# Nanobody substitutions against thioredoxin

The target is thioredoxin from Gammaproteobacteria.

Target sequence: MTNQVIKLNDQNFESLNKKDAKLVVRLWAEWCAPCQMMSPIYEQVADNLADENIIMGELNIDDFPSVAAKLAVRSIPTVVVFKNGKEINRSVGMMPAPELQALILKD

Starting nanobody, numbered sequentially along the chain: EVQLVESGGGLVQPGRSLTLSCAASGSISDSNWVGWYRQAPGKQRELVAAIYGGRTYYADSVKGRFTISRDNAKNSIYLQMNSLRPEDTALYYCARGDGYTSITIYWGQGTQVTVSS

Structure prediction before any mutation:
Amino acid sequence: MTNQVIKLNDQNFESLNKKDAKLVVRLWAEWCAPCQMMSPIYEQVADNLADENIIMGELNIDDFPSVAAKLAVRSIPTVVVFKNGKEINRSVGMMPAPELQALILKD
Amino acid sequence: EVQLVESGGGLVQPGRSLTLSCAASGSISDSNWVGWYRQAPGKQRELVAAIYGGRTYYADSVKGRFTISRDNAKNSIYLQMNSLRPEDTALYYCARGDGYTSITIYWGQGTQVTVSS
Repeated sequence: MTNQVIKLNDQNFESLNKKDAKLVVRLWAEWCAPCQMMSPIYEQVADNLADENIIMGELNIDDFPSVAAKLAVRSIPTVVVFKNGKEINRSVGMMPAPELQALILKD
Repeated sequence: EVQLVESGGGLVQPGRSLTLSCAASGSISDSNWVGWYRQAPGKQRELVAAIYGGRTYYADSVKGRFTISRDNAKNSIYLQMNSLRPEDTALYYCARGDGYTSITIYWGQGTQVTVSS
């Protein structure tokens, strides 16, 4: 099942970030070629982690620039990992699925 | 400074083919993504196709009809456009980025493709 990635906005980002789960946020835009090439990788990892207490989301920076600004995102794609409402990891740029999975699972 | 010059645009009938070429003044390598964008009048510029390393991307509207390729030795990027439709009418731009991000994108001037009966 490939519908494990939640489309984030300025409202659900705040509410999902309060849940007792890791929240993973991929920041992207339609014009961003490496973002588009990363999408199947991100979906694969979401499928691999579907049984974990992890929320996999993505946020379009053109649609929701205030959230991108709050996260101090200066380039895309960027993946940010939150636990208990606090950022615990981040990585800039496209990466292969094992590296992305390791980033997400790291404490 | 990287300069990109597109060529190969023109007026064609629906169902026909065109090949777009893009010559770069600077070196193109597997460490750069390259791509083609298009912009129809009154619309936002959209990503059509991109290539980075061994991975390619195609917009759904062109998948199966368009093929991107590159020749790093010739510093050239190509877009083969088959089965052209009137909705493919646009100014087509060659683009190059650095590494794994899209923070810096180098653009060409564009080449017009018009698909009309």

All structures and binding effects here are computed, not measured, and may be mistaken.

## 1. Arg55 to Ser

Q: In the starting design, our first reference, Arg55 of the binder's CDR2 loop rests on target Ile41 and Met94. What does Ser do to the interaction?

A: Nothing notable; the predicted interaction holds, and the reference keeps Arg55. Ser55 only grazes target Met37, which suggests that arginine gains little from this nonpolar patch.

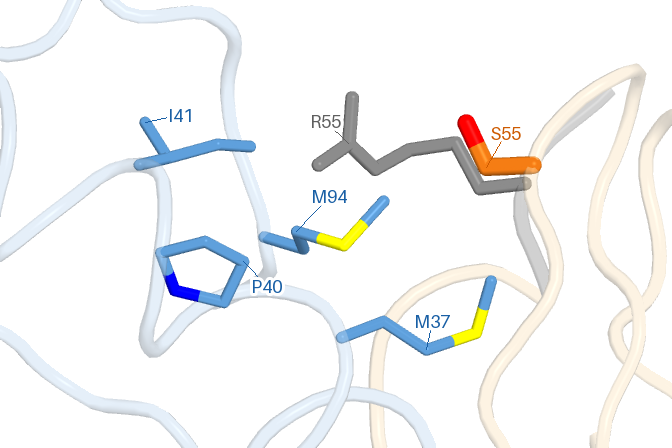
Arg55 to Ser, with the old side chain gray, the new one orange, and target Met37, Pro40, Ile41 and Met94 blue. Each close-up shows one of several predicted models, with close polar atoms joined by dashes; only those that persist from model to model count as bonds in the text.

## 2. Arg55 to Lys

Q: Lys replaces the same Arg55, beside target Ile41 and Met94. Is this candidate better, worse or tied?

A: Worse, by prediction, so Arg55 stays. Lys55 cannot be placed reliably, leaving no contacts to explain the loss.

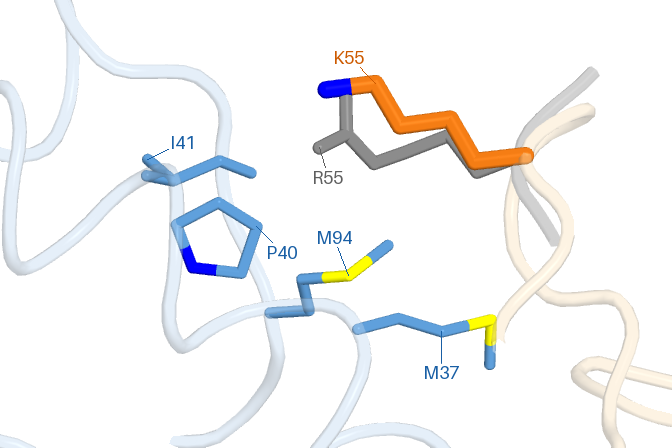
Arg55 to Lys, overlaid on the reference pose, with target Met37, Pro40, Ile41 and Met94.

## 3. Thr101 to Leu

Q: Binder Thr101, in CDR3, touches target Ser75. Is Leu here beneficial, detrimental or neutral?

A: Detrimental in the model, and it is dropped. Leu101 still touches Ser75, and binder Tyr100 gains packing against target Met94, but binder Ser102 loses target Trp31. The larger side chain may shift the loop.

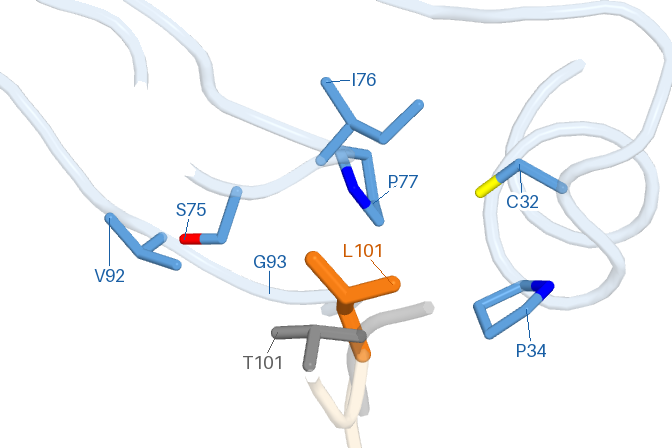
Thr101 to Leu, with target residues including Pro34, Ser75, Ile76 and Val92.

## 4. Tyr57 to Ile

Q: Binder Tyr57, in CDR2, lies against target Gln36. Does a substitution to Ile gain binding?

A: No, it is predicted to lose binding, and Tyr57 stays. The pose with Ile57 is uncertain, so it is only a guess that a branched side chain fits less well than a flat ring.

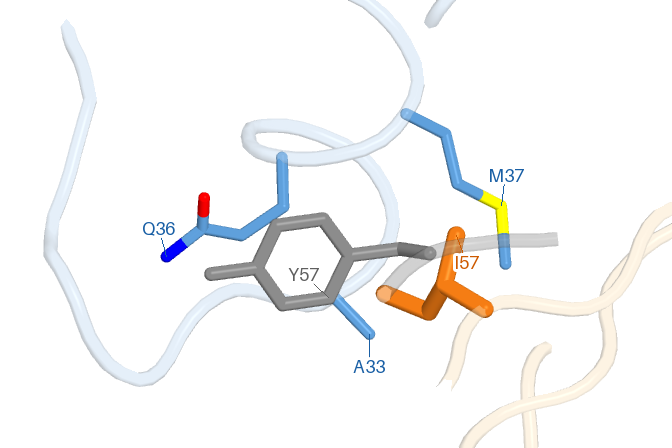
Tyr57 to Ile, with target Ala33, Gln36 and Met37.

## 5. Ser102 to Ala

Q: Binder Ser102, in CDR3, contacts target Trp31 and Cys32 and shares a backbone hydrogen bond with target Ile76. How does Ala affect the interaction?

A: It tightens the predicted interaction, and this candidate becomes the reference. Ala102 keeps those contacts and adds target Pro34. These largely nonpolar surroundings probably suit a methyl group better than a hydroxyl, which must give up water to be buried.

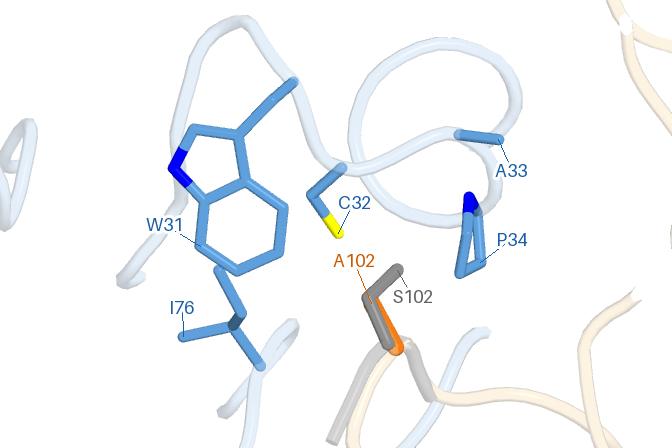
Ser102 to Ala, with target Trp31, Cys32, Ala33, Pro34 and Ile76.

## 6. Tyr57 to Pro and Tyr100 to Glu

Q: Binder Tyr57 touches target Gln36, while Tyr100, in CDR3, lies on target Gly93 and Met94 and shares a backbone hydrogen bond with the latter. With Pro57 and Glu100, is the candidate better, worse or tied?

A: It is predicted to be worse, and neither substitution is kept. Glu100 preserves the old contacts, and Pro57 touches target Gln36 and Met37. Binder Arg55 gains Met37, but binder Leu47 loses Gln36 and Ala50 loses Met37. Removing either ring, or putting a charge beside Met94, could be responsible.

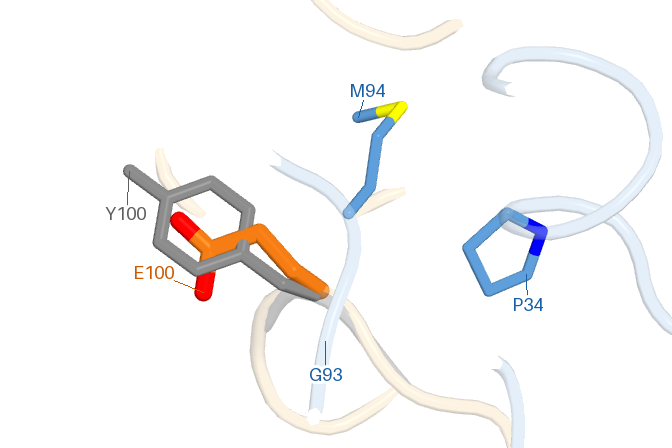
Tyr100 to Glu, with target Pro34, Gly93 and Met94.

## 7. Tyr57 to Ala

Q: Ala removes the ring that binder Tyr57 lays against target Gln36. Which label fits: beneficial, detrimental or neutral?

A: Detrimental, as computed, so the reference stands. Ala57 touches target Gln36 and Met37, and binder Trp33 also reaches Met37. A methyl group probably cannot replace the ring's broad surface, even with these added contacts.

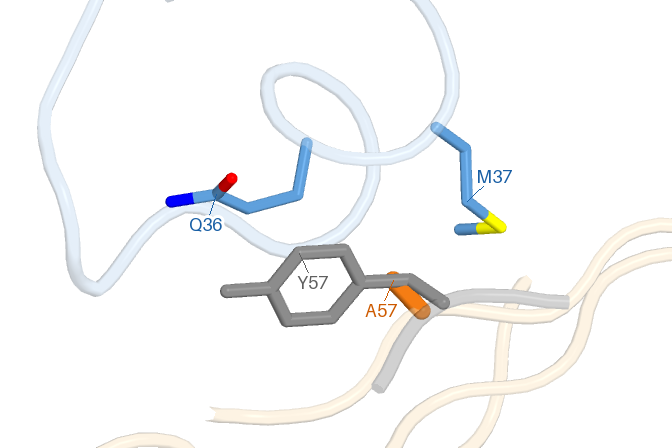
Tyr57 to Ala, with target Gln36 and Met37.

## 8. Tyr52 to Leu and Arg55 to Tyr

Q: In the reference's CDR2, Tyr52 sits on target Met37 and Met94, and Arg55 on target Ile41. Do Leu52 and Tyr55 together gain binding?

A: Yes, they are predicted to gain binding, and both enter the reference. Leu52 keeps both methionines, while Tyr55 spans target Met37, Ile41 and Met94. An uncharged ring plausibly covers this hydrophobic patch better than arginine, but neither substitution can be credited alone.

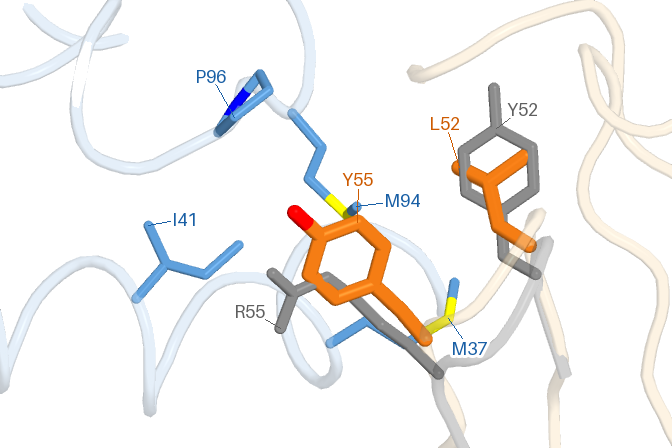
Tyr52 to Leu and Arg55 to Tyr, with target Met37, Ile41, Met94 and Pro96.

## 9. Tyr57 to Arg

Q: Binder Tyr57 still rests on target Gln36. What happens to the interaction with Arg in its place?

A: The modelled interaction loosens greatly, and Tyr57 is retained. Arg57 touches Gln36 and even hydrogen-bonds to it. That bond apparently does not repay the cost of trading a rigid ring for a flexible, charged chain.

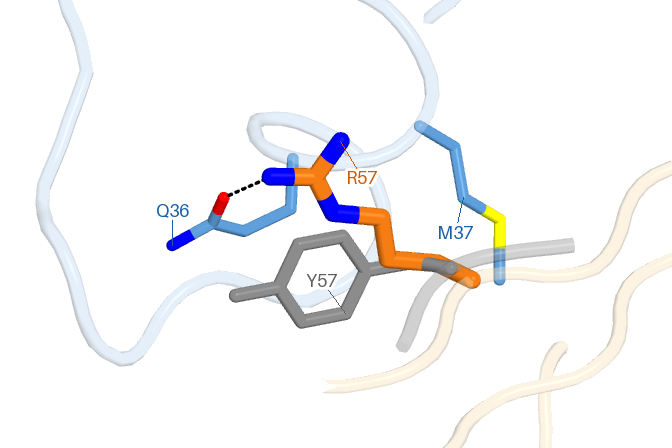
Tyr57 to Arg, with target Gln36 and Met37.

## 10. Tyr100 to Phe

Q: Phe removes the hydroxyl from binder Tyr100, which lies along target Gly93 and Met94. Better, worse or a tie?

A: A predicted tie, so Tyr100 stays. Phe100 keeps the packing and the backbone hydrogen bond to Met94, suggesting that the hydroxyl adds little.

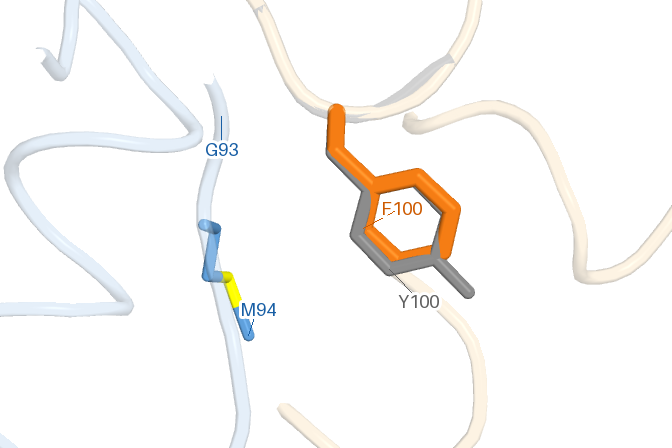
Tyr100 to Phe, with target Gly93 and Met94.

## 11. Tyr100 to Phe and Thr101 to Ser

Q: Binder Tyr100 contacts target Gly93 and Met94, while Thr101 now only brushes target Pro34, Ile76, Pro77, Val92 and Gly93. Is pairing Phe100 with Ser101 beneficial, detrimental or neutral?

A: Neutral in the model, and neither is carried forward. Phe100 holds the same contacts and Ser101 hydrogen-bonds to target Ser75, but binder Ala102 loses target Trp31. The gain and loss may cancel.

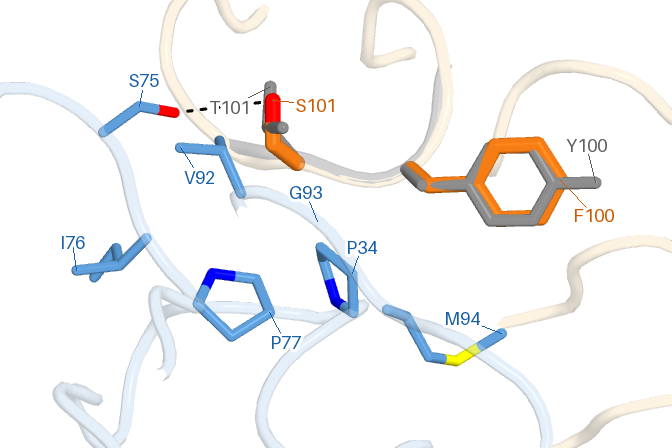
Tyr100 to Phe and Thr101 to Ser, with target residues including Ser75, Ile76, Gly93 and Met94.

## 12. Tyr57 to Phe

Q: Binder Tyr57, against target Gln36, becomes Phe. Is this a gain-of-binding candidate?

A: No, predicted binding is about the same, and the reference is unchanged. Phe57 still lies on Gln36. Since Ile, Ala and Arg all fare worse, the ring seems to be the useful part of this tyrosine.

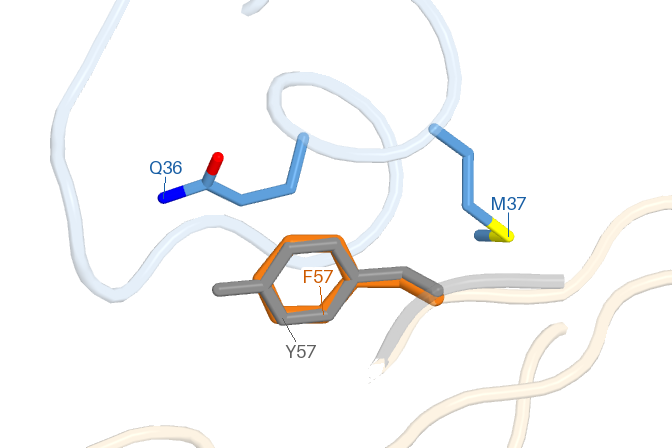
Tyr57 to Phe, with target Gln36 and Met37.

## 13. Thr56 to Asn

Q: Binder Thr56, in CDR2, makes only glancing contact with target Met37. What does Asn do to the interaction?

A: The computed interaction holds steady, and Thr56 remains. Asn56 just skims Met37 too, so the position is probably peripheral.

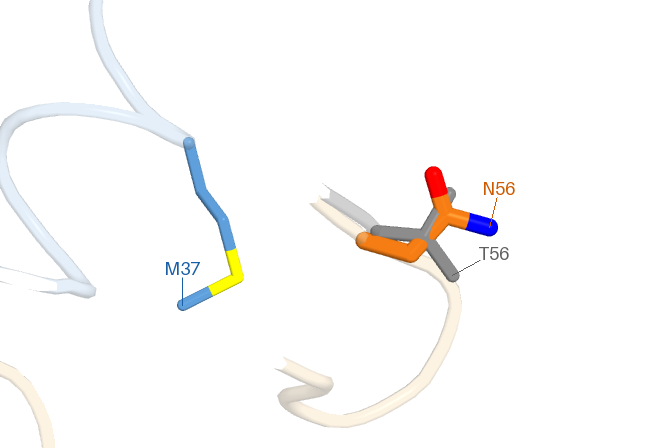
Thr56 to Asn, with target Met37.

## 14. Ala102 to Phe

Q: Binder Ala102 nestles against target Trp31, Cys32 and Pro34, with a backbone hydrogen bond to target Ile76. Does Phe come out better, worse or tied?

A: Tied, by prediction, so Ala102 stays. Phe102 keeps all these contacts, while binder Thr101 gains target Val92 and binder Ile105 loses Trp31. With so large a residue tolerated, alanine's advantage over serine probably reflects nonpolar character more than size.

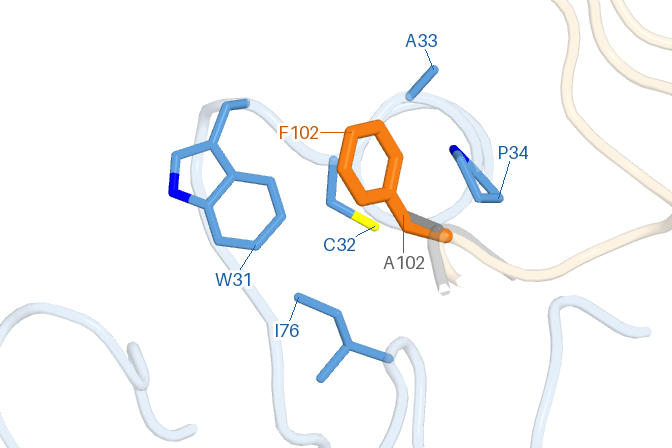
Ala102 to Phe, with target Trp31, Cys32, Ala33, Pro34 and Ile76.

## 15. Leu52 to Trp

Q: Binder Leu52 meets target Met37 and Met94. Is a substitution to Trp beneficial, detrimental or neutral?

A: It is predicted to be detrimental, and Leu52 is kept. Trp52 touches the same methionines, so the contacts do not explain the loss. Its bulk may be awkward beside binder Tyr55.

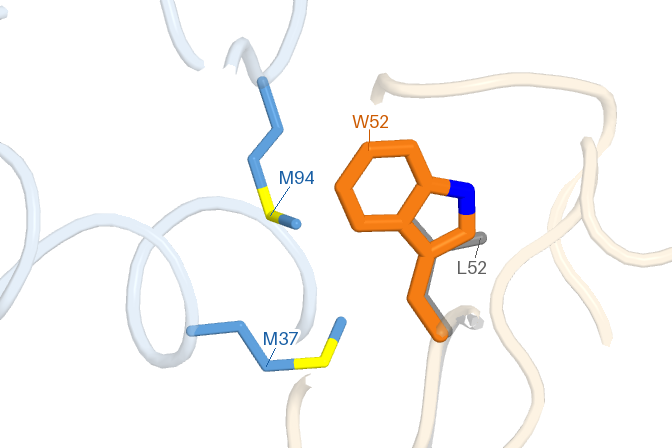
Leu52 to Trp, with target Met37 and Met94.

## 16. Ile103 to Arg

Q: Binder Ile103, in CDR3, leans on target Ser75. Does Arg here count as a gain of binding?

A: Yes, modelled binding improves, and Arg103 joins the reference. It still contacts Ser75, and binder Thr101 now hydrogen-bonds to that serine. Arginine may suit this polar spot better than isoleucine and help the loop settle into that bond.

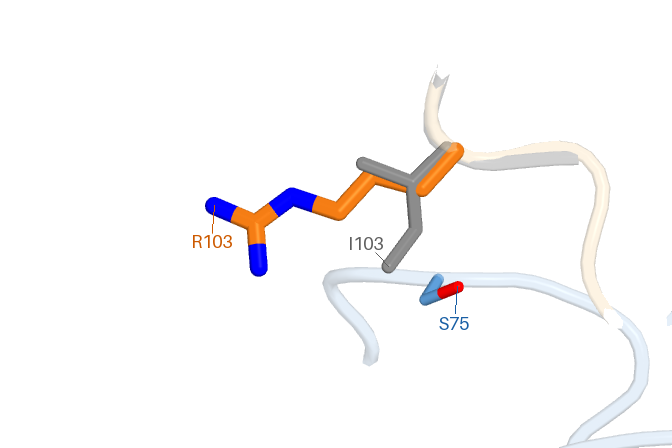
Ile103 to Arg, with target Ser75.

## 17. Tyr57 to Leu and Ile105 to Tyr

Q: Binder Tyr57 contacts target Gln36, and Ile105, in CDR3, contacts target Trp31. What do Leu57 and Tyr105 do to the interaction?

A: They loosen the predicted interaction greatly, and both are discarded. Leu57 touches target Gln36 and Met37, but Tyr105 finds no stable contact with the target. Binder Leu47 loses Gln36, and binder Ala50 and Tyr55 lose Met37. Losing the ring at 57 probably contributes, though the two effects cannot be separated.

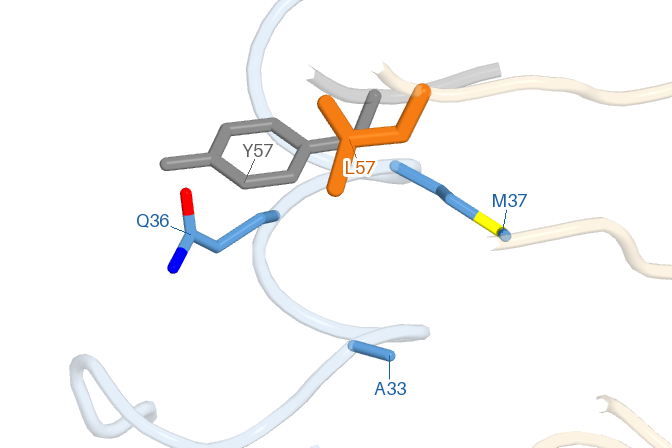
Tyr57 to Leu, with target Ala33, Gln36 and Met37.

## What the predictions favor

The best design is candidate 16, which carries Tyr52 to Leu, Arg55 to Tyr, Ser102 to Ala and Ile103 to Arg. It is predicted to bind far better than the start, and its interface is modelled with confidence.

Final sequence: EVQLVESGGGLVQPGRSLTLSCAASGSISDSNWVGWYRQAPGKQRELVAAILGGYTYYADSVKGRFTISRDNAKNSIYLQMNSLRPEDTALYYCARGDGYTARTIYWGQGTQVTVSS

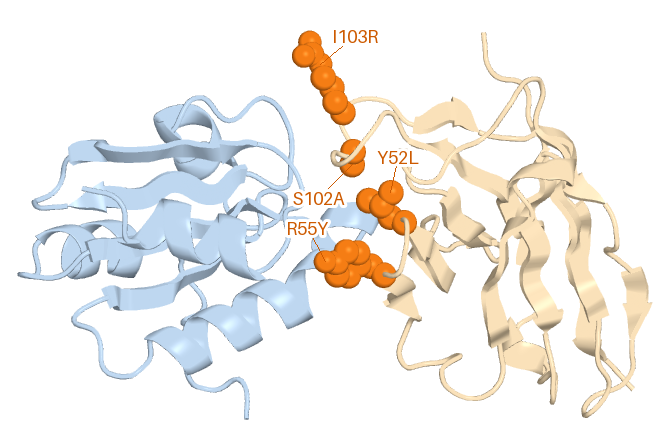
The final complex, with the target pale blue, the binder pale orange, and side chains that differ from the start as orange spheres.

In CDR2, the predictions favor hydrophobic cover for target Met37, Ile41 and Met94, supplied by the binder's Leu52 and Tyr55 pair with help from Ala50. Binder position 57 calls for an aromatic ring, Tyr or Phe, against target Gln36.

In CDR3, they favor backbone hydrogen bonds from binder positions 100 and 102 to target Met94 and Ile76, with Tyr or Phe at 100 and nonpolar Ala or Phe at 102. Near target Ser75, they prefer small, polar Thr or Ser at 101, and Arg over Ile at 103.

Other binder contacts are retained but never tested alone: Trp33 and Leu47 lie on the target helix around Ala33, Tyr37 hydrogen-bonds to the backbone of target Trp31, and Ile105 rests against that tryptophan.

The predictions argue against Trp at binder position 52, Lys at 55 and Leu at 101, and most consistently against giving up the ring at 57, even for a new hydrogen bond.